The target is a DUF937 domain-containing protein from Nostocales. Its binding site is a broad, largely hydrophobic surface formed by several helices and bordered by loops, one of them rich in aspartate.

Target sequence: MSMFFDVLSAINNPDSSANVPQLASIMNSVQSLTTNRGMQPNQVQSMVSIVGNMIRPVLKQQQTTIGTGRLENLISQVVASGASGSSLTSLLSPQLMQQISETVTKQTGMSPNLVQSALPTVVSAVLGMLQMGAPQTGAWGNSNPLLNSFLDSDGDGDTDLGDVMKFANRFLNPNVA

The starting design is a 63-residue minibinder with two helices: SNNDSKKLYYRLAIMFLQFLIILIKKILEKGDVSEEERRELEERKRFYQKLMEIAIEAFEKLQ

In silico complex, binder last:
């Protein structure tokens, strides 16, 4: 109980960054997949990694096609709607969503129905994390520097969500009972 | 189990915070920011690093 609140208190501190409530909301939403939908923790982690890796090239293509400002607006609409179907298809094609669902199903062994039911939550979490990079300035139309960094680093490897997740797992020693 | 769910929470916090820290480091390495933007990004990076330290400590207490 007390240790659990240490991180929540720091994340939910209203005098900190404006990002803290959004980070807490994202983590609570993703954690709920284990409590409300019966997903195993490793399935949730795998799904987050697969979604993050598969949406990056698509978001970069969108950035090239419609420009950074409009892309940021579409991401905001998807996050605000909780990845509702109409907002989500404005950003990610139904073909891509199907490809992501099939990849997750194949790599995790989860049922296709469970994957489809969880996918909007996971997409919203990944996009919400990227949206946390928005500046706190009063200037309208400002680009999201963290989103731009993510999209510009697609060949870099160290911003691959799968690799960051593996780093976090190895640091935290997931295999020693 | 409940302990596995708490471990997942902290692992995700660490992953997300590390990812954000890496992105900020890349922006700062390019140097295409004003002095004020650099200062804001460095403060944000230090805040995320502090949160990550807290999350790691919390995770270790669940072991």

All structures and outcomes described here are computed predictions, not measurements. Each mutant is built on, and compared with, the working design, meaning the best binder so far.

## Mutant 1

When histidine in place of Phe19 and tyrosine in place of Ile24 are introduced, predicted binding declines sharply. In the binder's first helix, Phe19 sits among target Met129, Leu130, Phe150, Leu161 and Val164, while Ile24 meets target Leu146. The mutant cannot be placed reliably, perhaps because polar histidine suits that greasy pocket poorly.

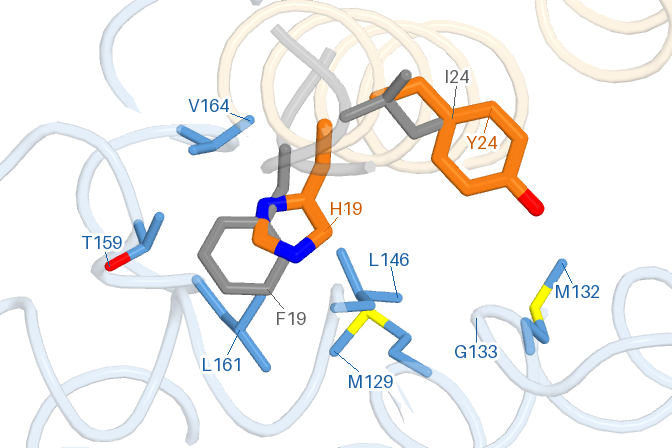
Histidine in place of Phe19 and tyrosine in place of Ile24 (old side chains gray, new orange), with target Met129, Leu146 and Leu161 (blue). Only one of the repeated predictions is pictured each time, with dashes for its possible hydrogen bonds; only those that persist from model to model count as bonds in the text.

## Mutant 2

With phenylalanine in place of Leu41 and leucine in place of Ile54, predicted binding is unaltered. On the binder's second helix, Phe41 reaches target Pro145 while position 54 releases target Val7, possibly an even trade.

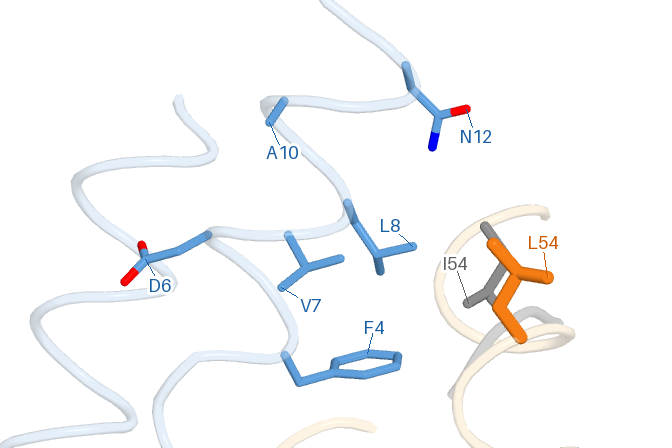
Leucine in place of Ile54, with target Phe4, Val7 and Leu8.

## Mutant 3

Glutamate in place of Arg44 and glutamine in place of Ile54 make no predicted difference. The binder loses a hydrogen bond from Arg44 to the target's Met132 backbone, and packing against target Val7. A new bond from binder Glu40 to the target's Ala139 backbone may compensate.

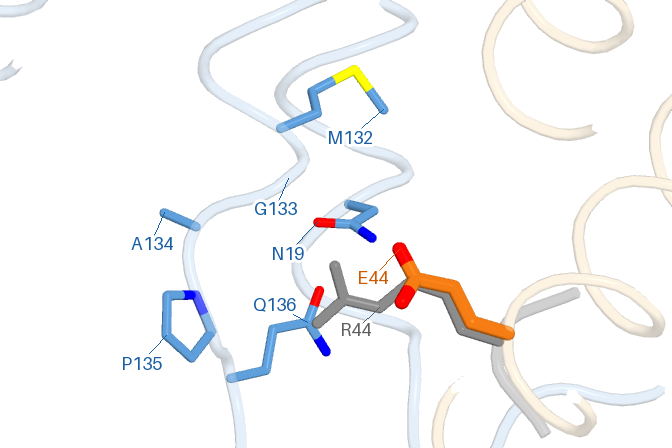
Glutamate in place of Arg44, with target Asn19 and Met132.

## Mutant 4

The mutant with asparagine in place of Asp4 and proline in place of Leu51 is predicted to bind about the same. Both positions at most graze the target, before and after, which may explain why even a helix-disrupting proline is tolerated.

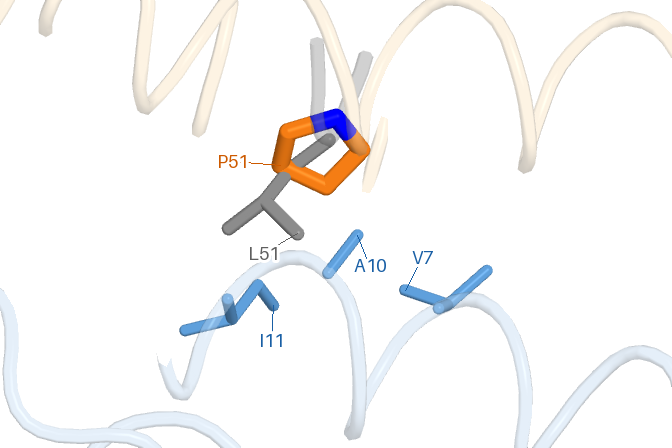
Proline in place of Leu51, with target Val7, Ala10 and Ile11.

## Mutant 5

The binder receives aspartate in place of Ala58 and leucine in place of Phe59, and the computed outcome is no change. Leu59 preserves packing against target Leu172. Asp58 adds hydrogen bonds to target Ser2 and the Phe4 backbone, which may merely replace bonds to water.

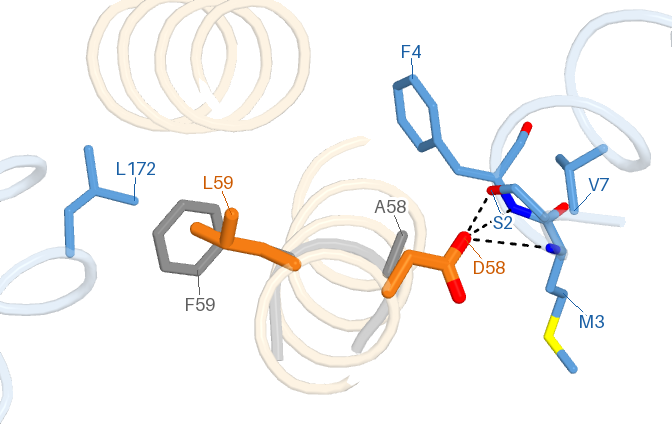
Aspartate in place of Ala58 and leucine in place of Phe59, with target Ser2, Phe4 and Leu172.

## Mutant 6

When phenylalanine in place of Ala13 and histidine in place of Ile54 are introduced, predicted binding holds steady. Phe13 keeps target Met27 and adds Phe4, Val7 and Leu23, while position 54 shifts from target Val7 to Ala10 and Ile11. Binder Ser5, Leu8 and Tyr10 lose contacts, possibly offsetting the gain.

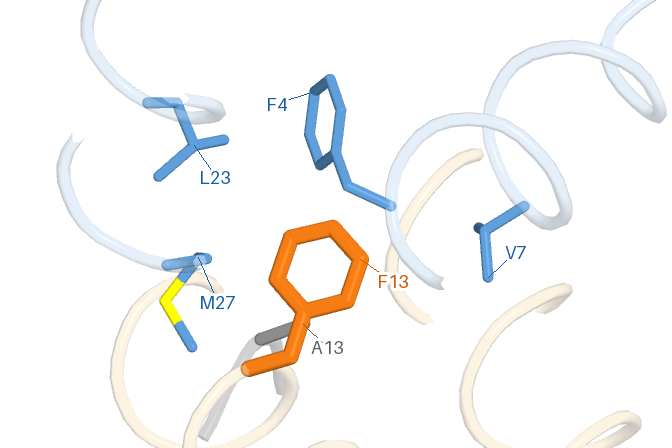
Phenylalanine in place of Ala13, with target Phe4, Val7, Leu23 and Met27.

## Mutant 7

With glutamate in place of Ser5 and phenylalanine in place of Tyr9, modelled binding is unchanged. Position 5 trades a hydrogen bond to target Thr34 for contact with Thr35. Either ring at position 9 lies against target Phe4, Met27 and Gln31, suggesting the hydroxyl is dispensable.

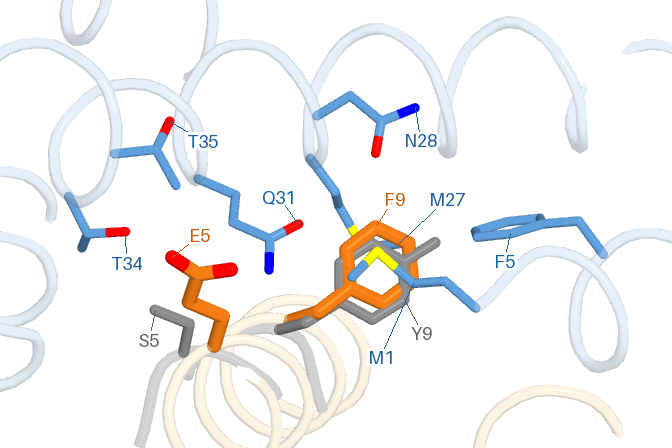
Phenylalanine in place of Tyr9 and glutamate in place of Ser5, with target Met27, Gln31 and Thr35.

## Mutant 8

For phenylalanine in place of Leu8 and leucine in place of Phe59, the prediction is better binding. Position 8 keeps target Pro41 and Val44 and exchanges Gln45 for Gln31 and Thr34. Position 59 moves from target Leu172 to Phe171. The broader ring at position 8 plausibly covers more helical surface, although neither edit is tested alone. Both enter the working design.

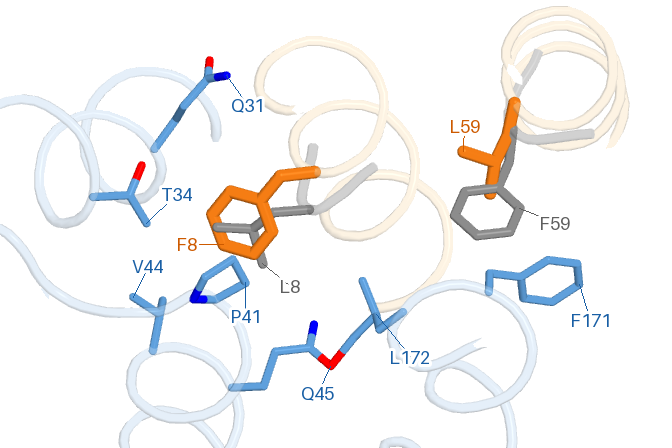
Phenylalanine in place of Leu8 and leucine in place of Phe59, with target Thr34, Pro41, Val44 and Phe171.

## Mutant 9

The mutant with tyrosine in place of Phe8 and aspartate in place of Glu37 is predicted to bind far worse. Tyr8 loses target Val44, perhaps because its hydroxyl fits poorly in nonpolar surroundings. The shorter Asp37 keeps target Trp140 but loses Ala139, and binder Val33 and Glu40 also lose contacts with that loop. Either edit could be responsible.

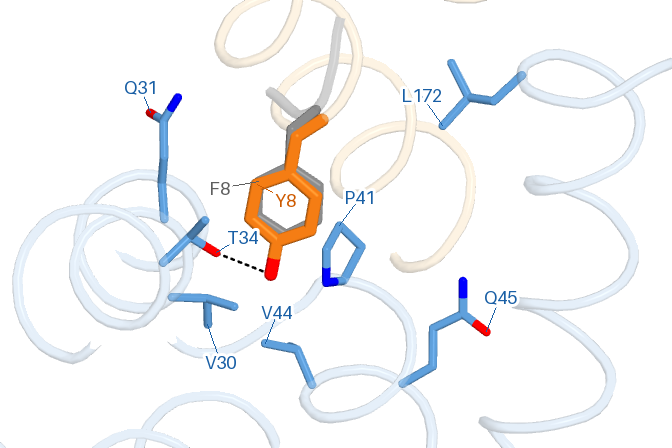
Tyrosine in place of Phe8, with target Thr34, Pro41 and Val44.

## Mutant 10

The binder receives asparagine in place of Leu17 and glutamine in place of Phe19, and the predicted outcome is a steep decline. No dependable bound arrangement emerges. Leu17 ordinarily rests against target Leu23, and Phe19 fills its hydrophobic pocket; amides are probably costly to bury in such places.

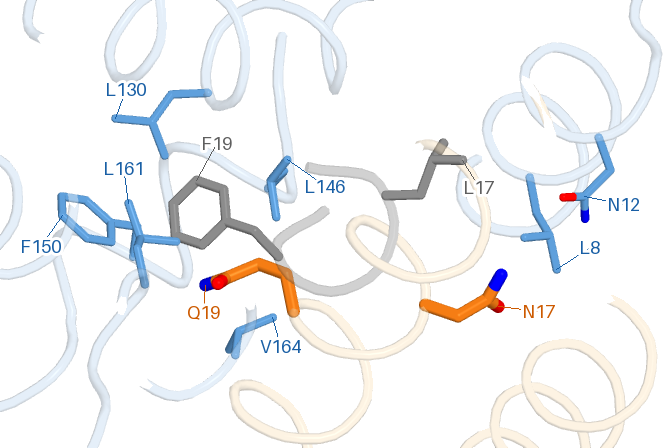
Glutamine in place of Phe19 and asparagine in place of Leu17, with target Leu8, Leu130 and Phe150.

## Mutant 11

When phenylalanine in place of Tyr9 and valine in place of Ile27 are introduced, computed binding holds steady. Phe9 gives up a hydrogen bond to target Ser2 but retains most of the ring's packing. The smaller Val27 loses target Ser149 while keeping Pro145 and Leu146, so the nonpolar contacts appear sufficient.

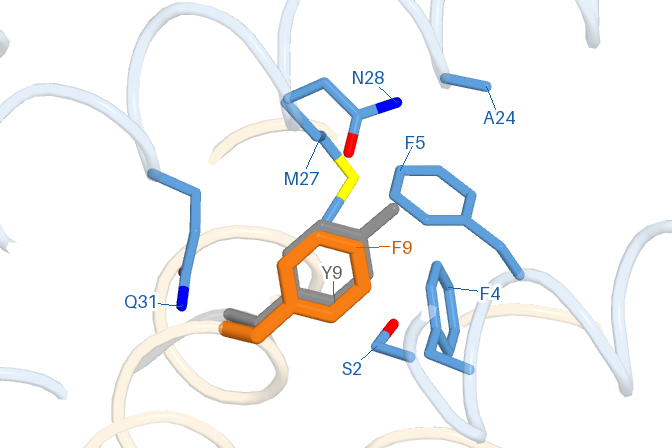
Phenylalanine in place of Tyr9, with target Ser2, Phe4 and Met27.

## Mutant 12

With leucine in place of Met15 and methionine in place of Leu59, predicted binding is reduced. Leu15 touches target Met165 and Ala168 just as methionine does, so its contacts explain little. Met59 leaves target Phe171 and only brushes Leu172, a loss of hydrophobic packing that may contribute.

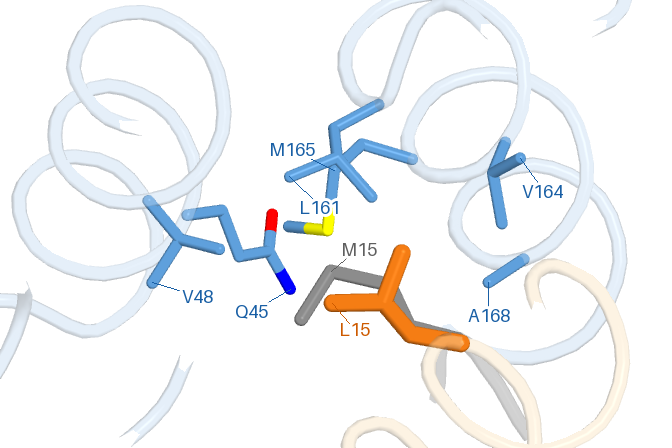
Leucine in place of Met15, with target Val164, Met165 and Ala168.

## Mutant 13

For leucine in place of Phe16 and tyrosine in place of Phe19, the prediction is far worse binding. Phe16 normally spans target Leu23, Ile26, Met27, Val30 and Met129, beside the pocket holding Phe19. The mutant finds no convincing position on the target. Leucine may underfill the first site, and tyrosine may force a hydroxyl into the second.

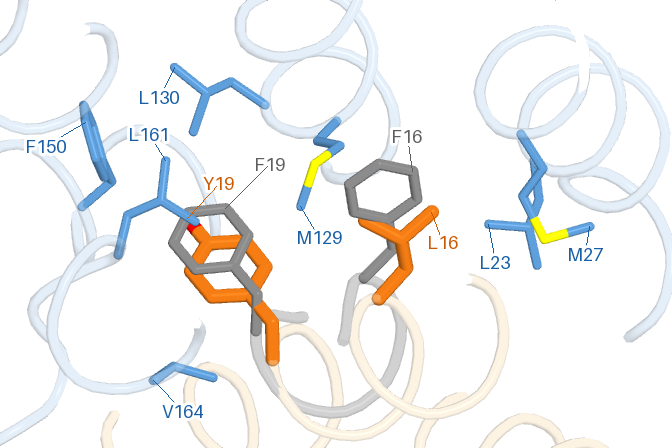
Tyrosine in place of Phe19 and leucine in place of Phe16, with target Leu23, Met129 and Phe150.

## Mutant 14

The mutant with threonine in place of Arg11 and alanine in place of Ile54 is predicted to bind better. Arg11 reaches target Phe171 and Leu172, whereas compact Thr11 settles against target Ala168; Ala54 releases target Val7. Binder Lys7 now meets target Leu172, and binder Met15 meets target Val164. Less bulk may let the helices seat more comfortably. Both edits are carried forward.

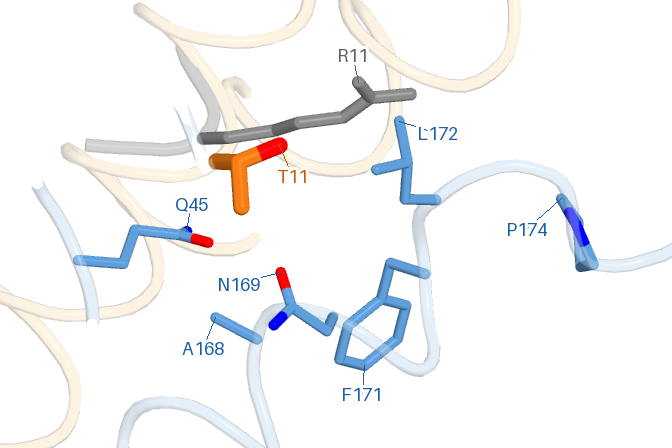
Threonine in place of Arg11, with target Ala168, Phe171 and Leu172.

## Mutant 15

The binder receives alanine in place of Met15 and asparagine in place of Leu23, and the predicted outcome is an improvement. Ala15 keeps target Val164 and Met165 but loses Val48. Asn23 keeps target Leu146 but loses Ser149 and Phe150. Meanwhile binder Phe16 gains target Met165 and binder Phe19 regains target Met129, suggesting that trimming their neighbours lets these rings sit deeper. Both edits are retained.

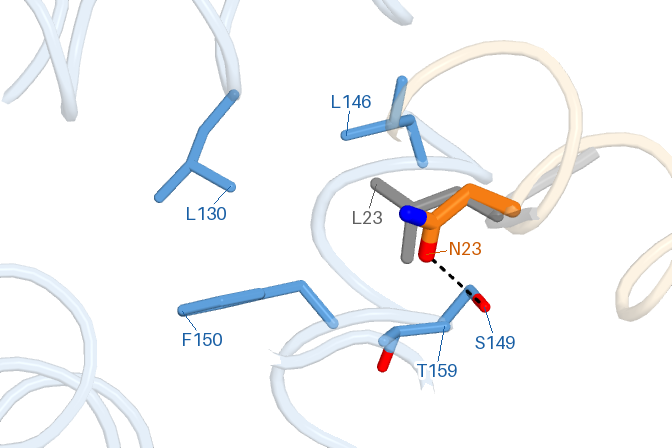
Asparagine in place of binder Leu23, with target Leu146, Ser149 and Phe150.

## Mutant 16

When aspartate in place of Glu40 and asparagine in place of Gln63 are introduced, predicted binding stays about level. Asp40 still touches target Trp140 but loses its hydrogen bond. Asn63 keeps a bond to the target's Phe171 backbone while losing Leu172 and Asn173. The lost contacts seem to matter little, and the working design stands.

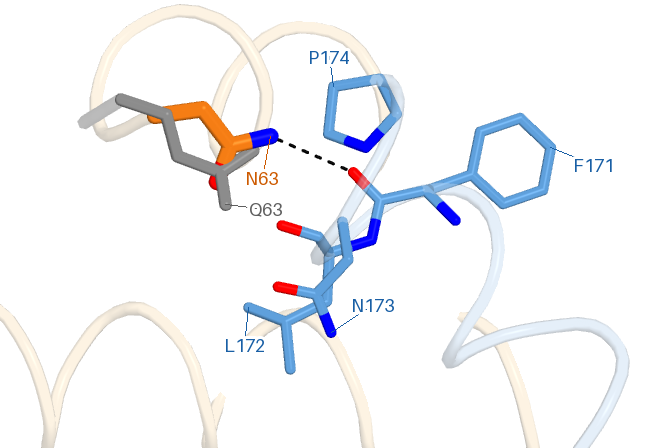
Asparagine in place of Gln63, with target Phe171, Leu172 and Asn173.

## Resulting design

The best design overall is mutant 15: SNNDSKKFYYTLAIAFLQFLIINIKKILEKGDVSEEERRELEERKRFYQKLMEAAIEALEKLQ

It carries Phe8, Thr11, Ala15, Asn23, Ala54 and Leu59, and is predicted to bind far better than the starting design, with a confidently modelled interface.

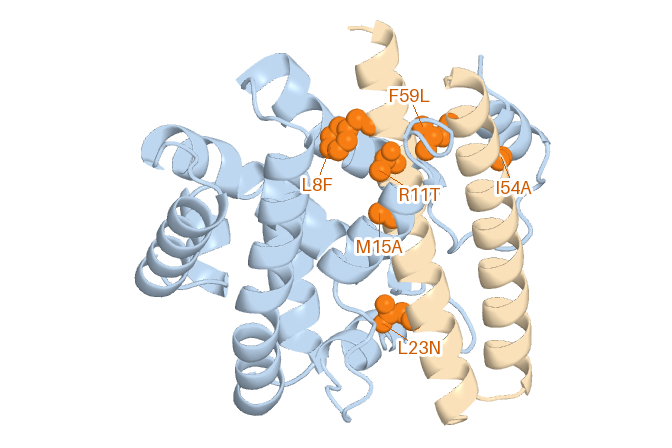
The final complex, with the target pale blue, the binder pale orange and side chains that differ from the start as orange spheres.

The predictions favor a hydrophobic face along the binder's first helix. Phe19 occupies the pocket around target Leu130, Phe150 and Leu161, Phe16 bridges target Ile26, Met129 and Met165, and Phe8 covers target Pro41 and Val44. Position 9 accepts either tyrosine or phenylalanine. Compact residues at positions 11, 15 and 23 accompany the gains, as do alanine at 54 and leucine at 59, the latter against target Phe171.

Because the edits come in pairs, individual contributions remain inferences. With that caveat, the predictions disfavor polar groups at binder positions 17 and 19, a hydroxyl on Phe8 together with a shortened Glu37, loss of the Phe16 ring, and leucine at 15 paired with methionine at 59. Extra hydrogen bonds at the rim bring no predicted benefit; the target appears to favor nonpolar rings with room to settle.